The site on this DUF6968 domain-containing protein poses a problem of mixed chemistry. A helix carries leucine, alanine and cysteine beside glutamine and glutamate, and the flanking strands and loops add both nonpolar and charged groups. A binder, here a nanobody (VHH), has to cover this surface without leaving polar atoms buried and unpaired. All structures and outcomes below are computed rather than measured, with each effect judged by comparing predicted interfaces.

Target sequence: MTDIFIERRLTLQNSGEVCVRLFRPTLDDVDYRCDVHIDWPDRQQRLHVFGIDAVQALFLAMQCAHAELLASPEHGSRTLTWLGGYDFGLPLVGALTSSGHGGTYAK

Starting nanobody: QVQLQESGGGLVQAGGSLRLSCKASGITLSIALTTWYRQAPGKERELVALIAVDGSIATVDSVKGRFTISRDNVQNTVYLEMNNLKPEDTAVYYCNAVNAETLELYWGQGTQVTVSS

Predicted complex (target, then binder):
């Protein structure tokens, strides 16, 4: 499947742009597959994830992309930004963890 | 201070199994995004498997059905169970954790996995 479903463009200081593209989740046998492309000026990353349905696959794909950006040398050197900052606006945990009021994963 | 300690690597024959451990101190893995990476000589570091805070997992296609990531919240440890190992799985395996609230990122020192044919 080759439909780009969503995309995020991030800024590299003095190097241009990083493009994160997620493709429409599609059923692959019994799981949903979501492809992730991260295009750096000097390299390309091609990943995919599987989820139990399209929603989980997409959510995991966003988290996978987020992990890759955070683990990159460009983030380590603080040359990668989104909207001028180092919070890339991608999911990492569920909303309950960010608000801290649910208490469900404090166990 | 935060430390991630990988263990469980070693030499194994093709078709064999290993279980890698990433034990954390100074960070609670149940509120972290934890990822196993690997790097073979002369190659770029690549993501192998990830476990999200809610316990959902992702693995890359080349290891799907062979590798399993899991988390033990009591032991504050993330595991990578590797089955049906192949020579191309030979690499240094690294544990990476990101605190979901602070976005602080931590790496372990790595553990060598060598799969002989």
């Amino acid at each position: 499947m080759t439909d780009i479903f969503i995309e995020r463009r991030l800024t590299l200081q003095n190097s241009g742009e990083v493009c994160v593209r997620l493709f429409r989740p599609t059923l692959d046998d019994v799981d949903y597959r979501c492809d992730v492309h991260i295009d750096w000026p000097d390299r390309q990353q091609r990943l995919h994830v599987f989820g139990i349905d399209a929603v989980q696959a997409l959510f995991l794909a966003m988290q996978c992309a987020h992990a890759e950006l955070l683990a990159s040398p460009e983030h380590g050197s603080r040359t990668l930004t989104w909207l001028g900052g180092y919070d890339f606006g991608l999911p990492l945990v569920g909303a309950l963890t960010s608000s801290g009021h649910g208490g469900t994963y404090a166990k | 201070q935060v430390q991630l300690q990988e263990s469980g690597g070693g030499l194994v024959q093709a078709g064999g199994s290993l279980r890698l451990s990433c034990k954390a101190s100074g960070i609670t893995l149940s509120i972290a995004l934890t990822t196993w990476y690997r790097q073979a000589p002369g190659k770029e570091r690549e993501l192998v498997a990830l476990i999200a805070v809610d316990g959902s997992i992702a693995t890359v296609d080349s290891v799907k059905g062979r590798f399993t990531i899991s988390r033990d919240n009591v032991q504050n440890t993330v595991y990578l169970e590797m089955n049906n190992l192949k020579p191309e799985d030979t690499a240094v395996y690294y544990c990476n954790a990101v605190n979901a609230e602070t976005l602080e990122l931590y790496w372990g020192q790595g553990t060598q996995v060598t799969v002989s044919s």

Numbering runs sequentially along each chain and follows no antibody scheme. Substitutions are always in the nanobody, and each round is built on and compared with the best design so far, called the reference.

## Round 1: T59G and L105F

With T59G and L105F, the design is predicted to bind worse than the start. In the nanobody, T59 of CDR2 only grazes target H48, while L105 of CDR3 rests against the target helix at L70 and A71. Glycine loosens a backbone and phenylalanine adds a rigid ring, but the variant has no reliable placement to show which matters.

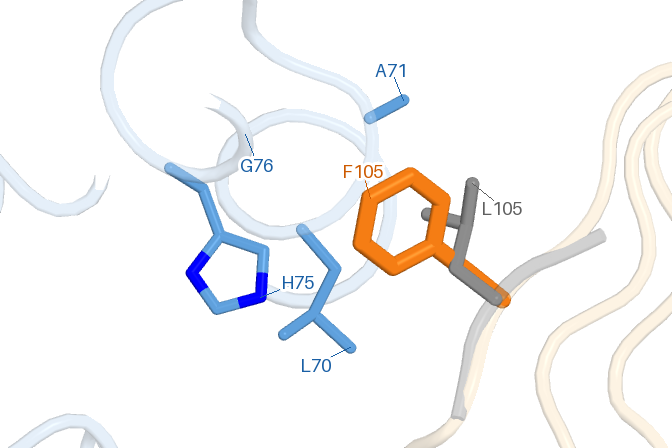
L105F near target L70, A71 and H75, with the old side chain gray, the new one orange and target residues blue. The close-ups each come from a single predicted structure, whose polar contacts are dashed; a bond that most other predictions lack is treated as absent in the text.

## Round 2: L103D and L105I

The pair L103D and L105I scores below the reference. Both CDR3 leucines make nonpolar contacts, L103 with target L92 and L105 with target L70 and A71. Aspartate may be costly beside a leucine, and isoleucine branches closer to the backbone. The new contacts are uncertain, so both explanations remain inferences.

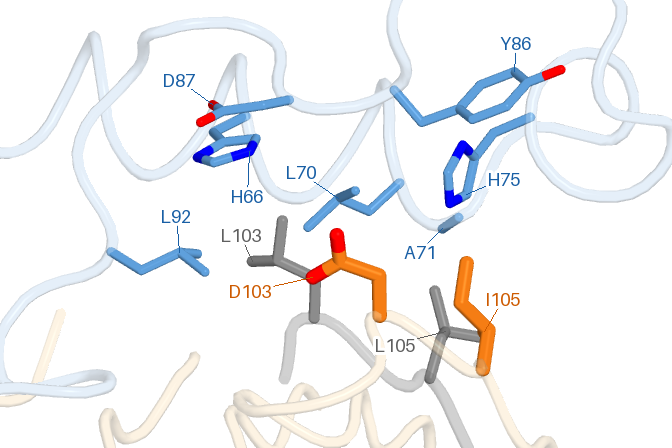
L103D and L105I with target L70, A71, D87 and L92.

## Round 3: D54V and L105Y

Computed binding goes down sharply with D54V and L105Y. Nanobody D54, in CDR2, has no consistent partner in the reference, though valine could alter the shape of its loop. Tyrosine might crowd target L70 and A71, where the leucine lies. No dependable complex emerges to separate these possibilities.

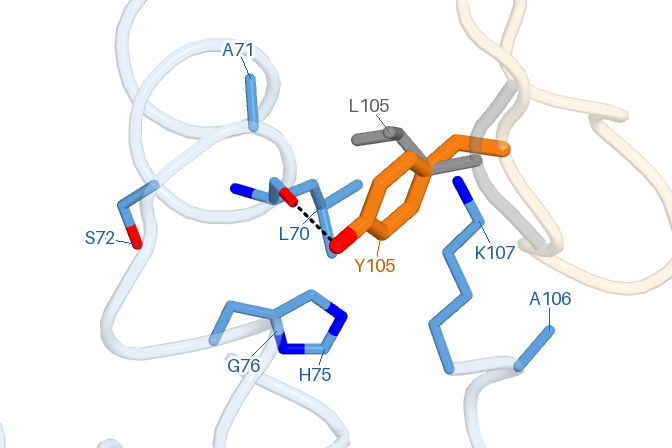
L105Y beside target L70, A71, S72 and H75.

## Round 4: S30A and L105R

Predicted binding is reduced by S30A and L105R. S30 in CDR1 makes no lasting contact, whereas the second substitution brings a long, charged side chain to a position facing nonpolar target L70 and A71. That mismatch is a plausible cause, although the variant's pose is unresolved. The starting design remains the reference.

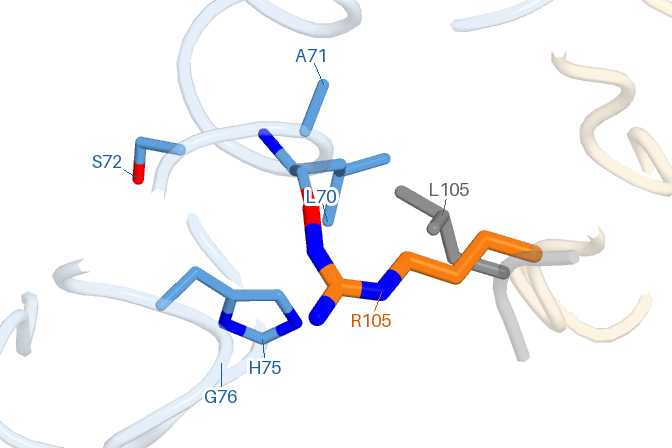
L105R beside target L70, A71 and H75.

## Round 5: L33M and A100V

With L33M and A100V, the modelled interface improves. M33 in CDR1 keeps the leucine's contacts with target A67 and L92, and V100 in CDR3 keeps the alanine's with target L92 and V93. Elsewhere, framework Y37 stops leaning on target E68.

Since both positions keep their partners, the gain probably comes from fit: methionine is flexible, and valine offers more nonpolar surface than alanine. Neither can be credited alone. Both are carried forward in the new reference.

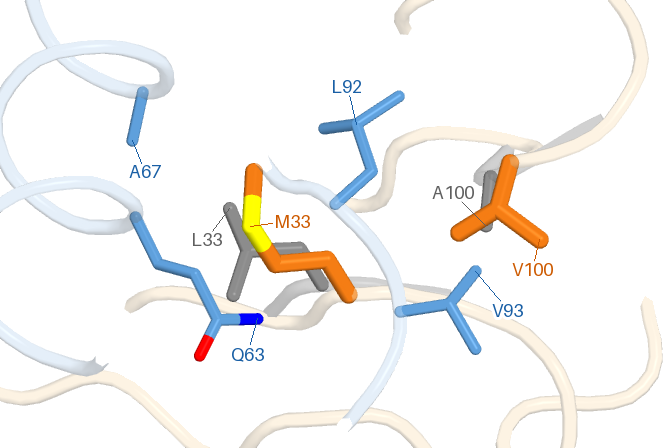
L33M and A100V with target Q63, A67, L92 and V93.

## Round 6: L50Y

L50Y alone scores far below the new reference. L50 in CDR2 lies against Q63 and C64 of the target helix, and with tyrosine there the nanobody cannot be placed with confidence. The space seems to suit the shape of leucine, and a long, flat ring may not fit it.

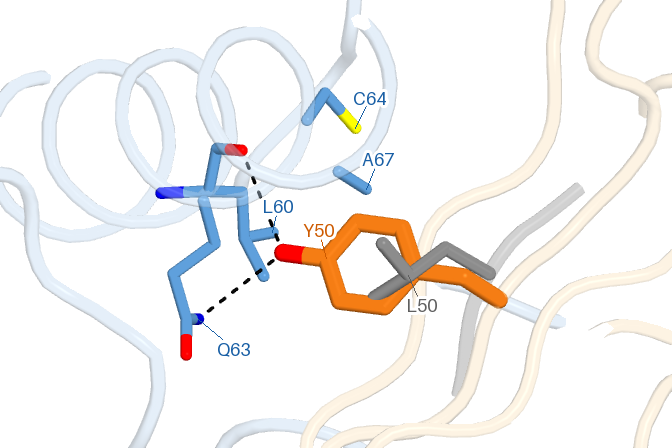
L50Y with target L60, Q63, C64 and A67.

## Round 7: G55Y and S56G

G55Y with S56G is predicted to bind worse. Position 55 of CDR2 has no stable target contact as either residue. Nanobody S56 brushes target Q56 and L60, and glycine keeps only the faint touch on L60. Such small differences do not explain the loss, though moving a glycine may change how the loop turns.

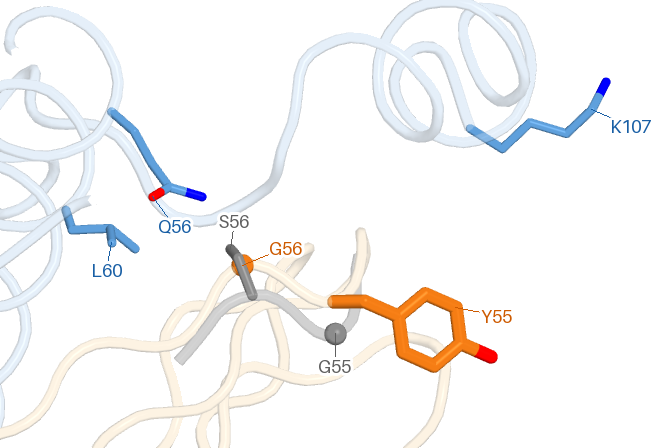
G55Y and S56G near target Q56 and L60.

## Round 8: M33W and A58Y

The modelled interface deteriorates greatly with M33W and A58Y. In the reference, nanobody M33 meets target A67 and L92, and A58 in CDR2 meets target L60. Large aromatic rings at these positions could hold the nanobody off the helix, but there is no trustworthy pose to confirm it.

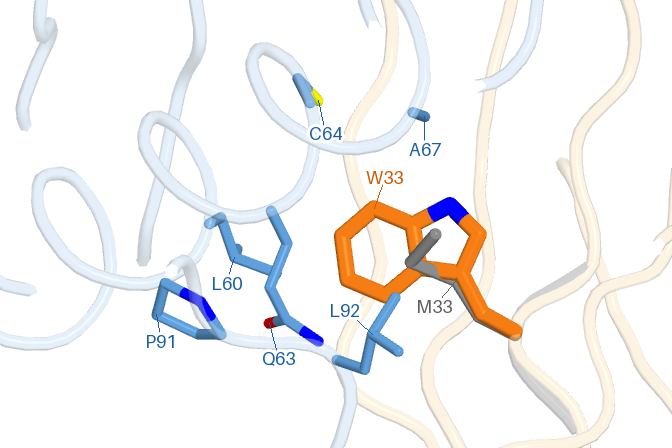
M33W, with the variant laid onto the reference pose, near target Q63, A67 and L92.

## Round 9: V53F and V100D

V53F and V100D together send computed binding far down, leaving the binding geometry undefined. V53 in CDR2 touches target V93, and V100 in CDR3 touches target L92 and V93. Aspartate would give up water there without an obvious charged partner, and phenylalanine may be too large. Either could account for the loss.

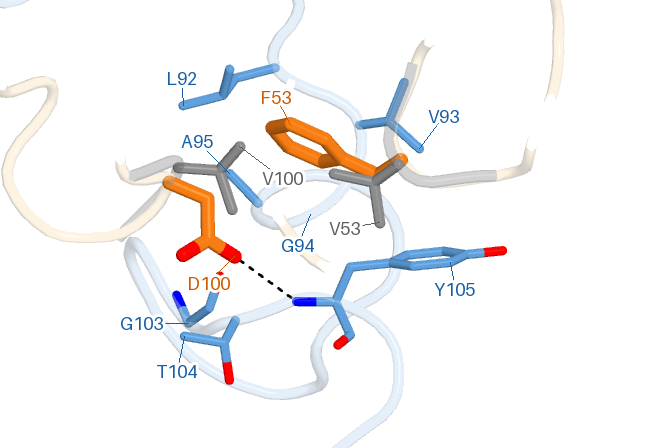
V53F and V100D near target L92, V93, G94 and A95.

## Round 10: V100K and L103K

The design with V100K and L103K is predicted to bind much worse. Nanobody V100 covers target L92 and V93, while L103 lies against target D87 and L92. A lysine might in principle pair with that aspartate, but no credible complex forms in the prediction. Charging this largely nonpolar contact probably costs more than it returns.

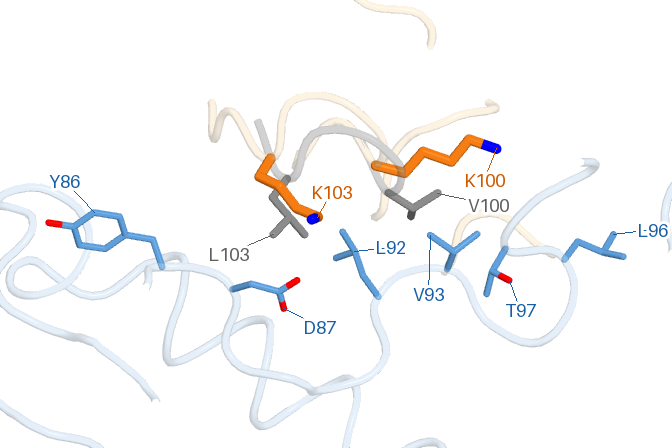
V100K and L103K with target D87, L92 and V93.

## Round 11: A52F and V53S

A52F with V53S scores far below the reference. In CDR2, A52 scarcely reaches target Q63, whereas F52 presses against target L60, Q63 and C64. Serine at 53 trades the nonpolar contact with target V93 for a hydrogen bond to the backbone of target G94.

The nanobody also shifts. Its Y37 loses a hydrogen bond to the target A67 backbone and instead touches and hydrogen-bonds to target E68. Nanobody S56 settles onto target L60 as A58 leaves it, and framework L47 parts from target C64. The new contacts apparently fail to repay those they displace.

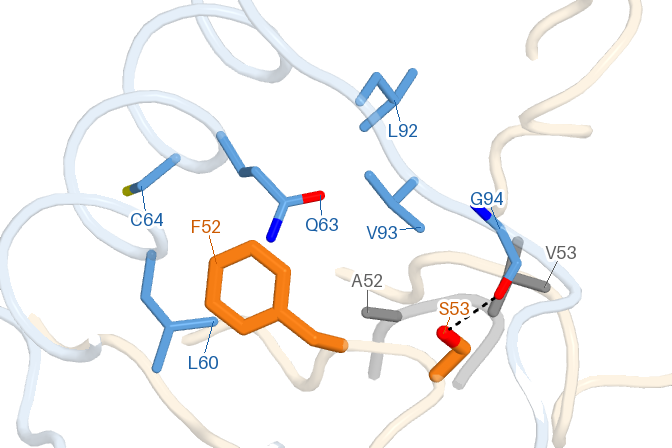
A52F and V53S with target L60, Q63, C64, V93 and G94.

## Round 12: L50N and V100E

Predicted binding is greatly reduced with L50N and V100E. The leucine against target Q63 and C64 becomes an amide, and the valine against target L92 and V93 becomes an acid. The new contacts cannot be read reliably, but both substitutions put groups that favor water where hydrocarbon meets the target, a likely penalty.

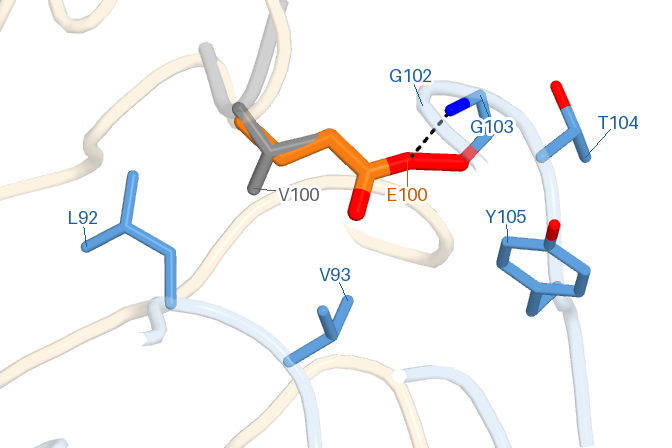
V100E near target L92 and V93.

## Round 13: L29F

L29F leaves predicted binding essentially unchanged. Neither leucine nor phenylalanine at this CDR1 position holds a contact with the target, so the ring presumably has little to gain or disturb. The substitution is not kept.

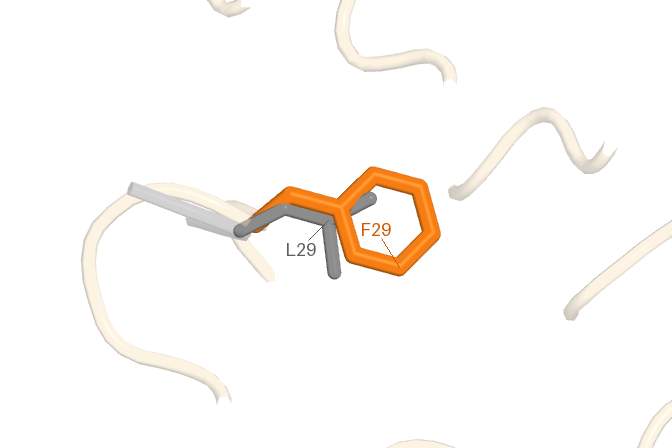
L29F, with no target residue close enough to be drawn.

## Round 14: I31Y and A52T

I31Y with A52T scores about level with the reference. In CDR1, I31 has no regular partner, while Y31 reaches T104 and Y105 near the target's C terminus. In CDR2, threonine exchanges alanine's light touch on target Q63 for contact with target V93. The contacts do not reveal why this added coverage brings no benefit, and neither substitution is retained.

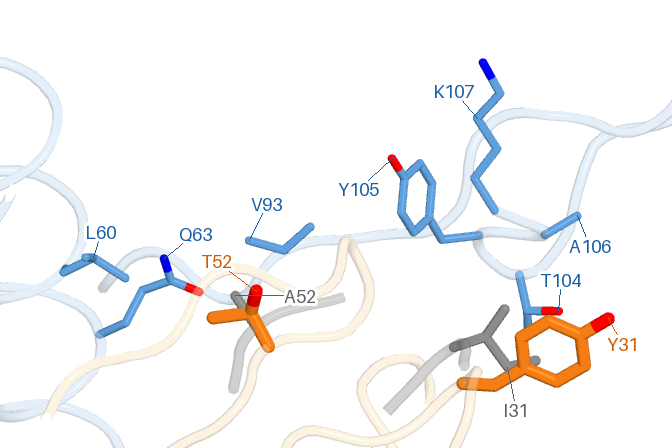
I31Y and A52T with target Q63, V93, T104 and Y105.

## Round 15: T35P and A58I

With T35P and A58I, computed binding goes down steeply. T35, at the end of CDR1, only skims target A67, and nanobody A58 sits against target L60. Proline removes a backbone hydrogen-bond donor and may distort the strand, while isoleucine adds bulk facing the helix. The variant finds no settled pose, and this round cannot divide the blame.

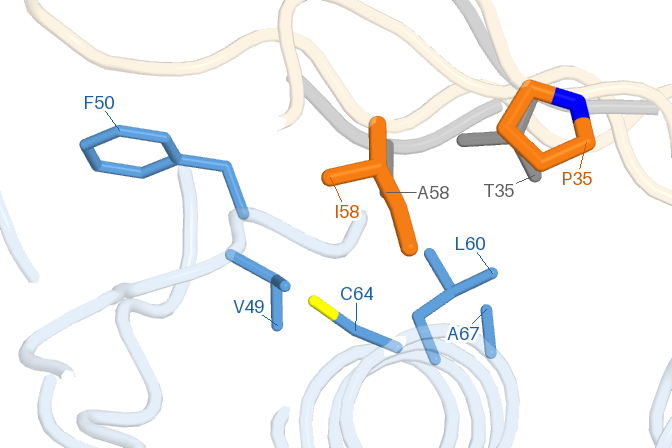
T35P and A58I with target V49, L60, C64 and A67.

## Round 16: L50I

L50I is predicted to bind far worse. Leucine's contact with target Q63 and C64 gives way to a complex too uncertain to interpret. Isoleucine matches leucine in size and nonpolar character but branches nearer the backbone. Taken with L50Y, this suggests that the position depends on shape, and that hydrophobicity alone is insufficient.

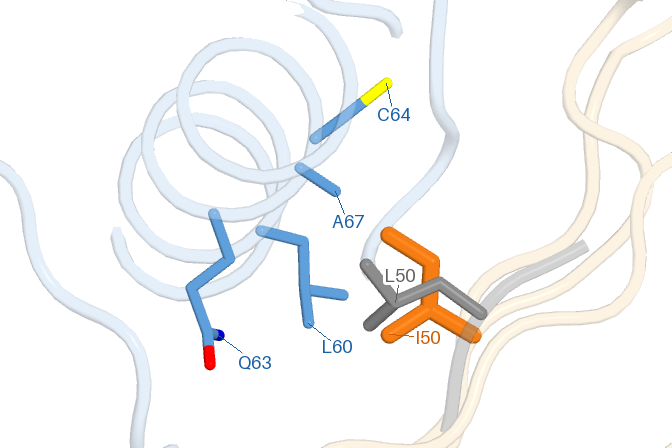
L50I with target L60, Q63, C64 and A67.

## Round 17: I57F and L105W

The modelled interface deteriorates markedly with I57F and L105W. Position 57 in CDR2 stays in marginal contact with target F50 and L60. Tryptophan at 105 abandons the leucine's partners, target L70 and A71, and lies against target H75. The ring may be too big for the original spot, though its effect is not isolated.

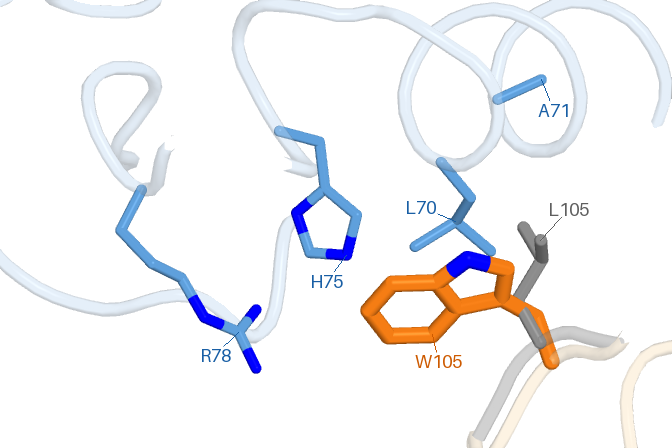
L105W with target L70, A71, H75 and R78.

## Round 18: A58I

A58I by itself scores below the reference. Alanine touches target L60, and isoleucine extends to target V49 and C64 as well. Nanobody Y37 gains a hydrogen bond to target E68, but nanobody L47 and L50 lose target C64, and V100 loses target V93. The larger side chain seems to act as a wedge, making its own contacts at the expense of others. The loss is smaller than in round 15, which suggests that T35P adds harm there.

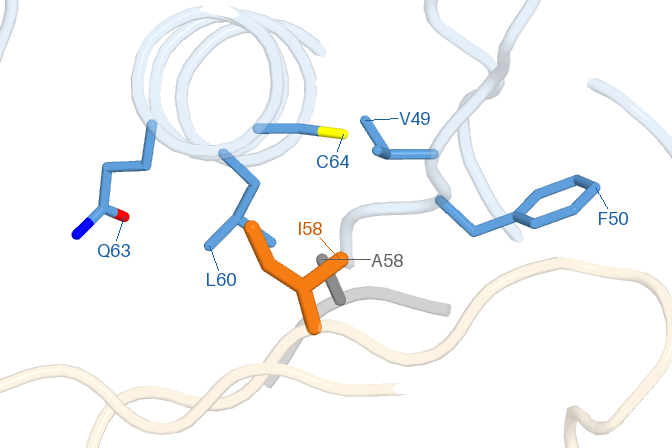
A58I with target V49, L60 and C64.

## Round 19: L105S

With L105S, computed binding goes up sharply. The leucine's nonpolar contact with target L70 and A71 is replaced by a hydrogen bond from serine to the L70 backbone. Across the interface, nanobody V53 and D54 gain main-chain hydrogen bonds with the backbone of target V93, and Y37 again leans on target E68. Nanobody L103 gives up target L92.

A small polar residue may let the nanobody seat better while satisfying a backbone group near the end of the helix. This fits the losses with phenylalanine, isoleucine, tyrosine, arginine and tryptophan here, although each of those comes with a second substitution. L105S is kept.

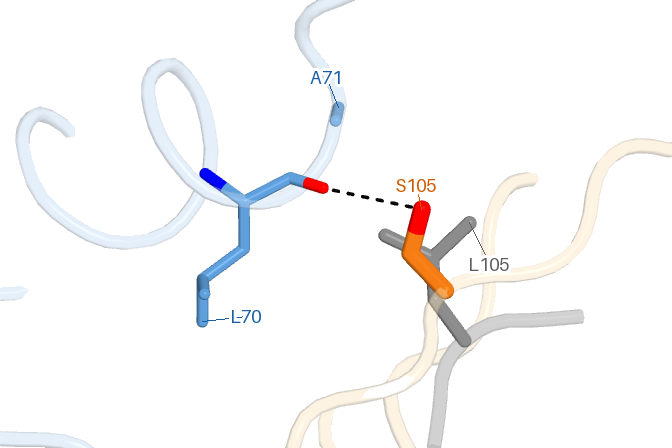
L105S beside target L70 and A71.

## The resulting design

The best design carries L33M, A100V and L105S. It is predicted to bind far better than the start, and its interface is modelled with confidence.

Final sequence: QVQLQESGGGLVQAGGSLRLSCKASGITLSIAMTTWYRQAPGKERELVALIAVDGSIATVDSVKGRFTISRDNVQNTVYLEMNNLKPEDTAVYYCNAVNVETLESYWGQGTQVTVSS

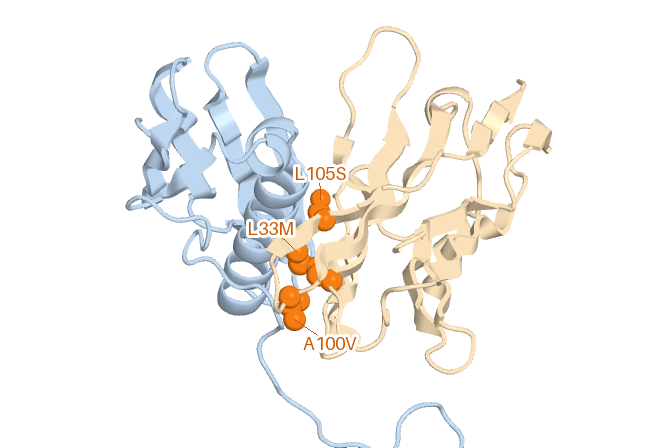
The whole final complex, with the target pale blue, the nanobody pale orange and the side chains from L33M, A100V and L105S as orange spheres.

## What this target wants

The predictions favor a core of modestly sized nonpolar side chains. Nanobody M33 spans target A67 and L92, V100 covers target L92 and V93, and V53 also meets target V93. Along the target helix, nanobody L50 meets C64, A58 meets L60 and V98 meets L70. The evidence for leucine at 50 and alanine at 58 comes from single substitutions, while M33 and V100 are supported as a pair.

Around that core, the predictions favor polar contacts, above all a small hydrogen-bonding serine at nanobody position 105. In the final model, nanobody V53 and D54 pair with the backbone of target V93, and D54 also bonds to the backbone of target A95 and L96. Nanobody E104 forms a salt bridge with target R78.

The framework contributes too, though no round tests it. Its Y37, L47 and W107 lie along the target helix, and K64 forms a salt bridge with target D31. Framework D61 pairs its backbone with that of target H48, despite lying near the like charge of target D28.

The predictions argue against reshaping nanobody position 50 or enlarging 58. With less certainty, because the substitutions come in pairs, they also disfavor charge at 100 and 103, bulky residues at 105, aromatic rings at 33, 52 and 53, and proline at 35. They favor side chains that let the whole interface sit well over larger ones that merely touch more of the target.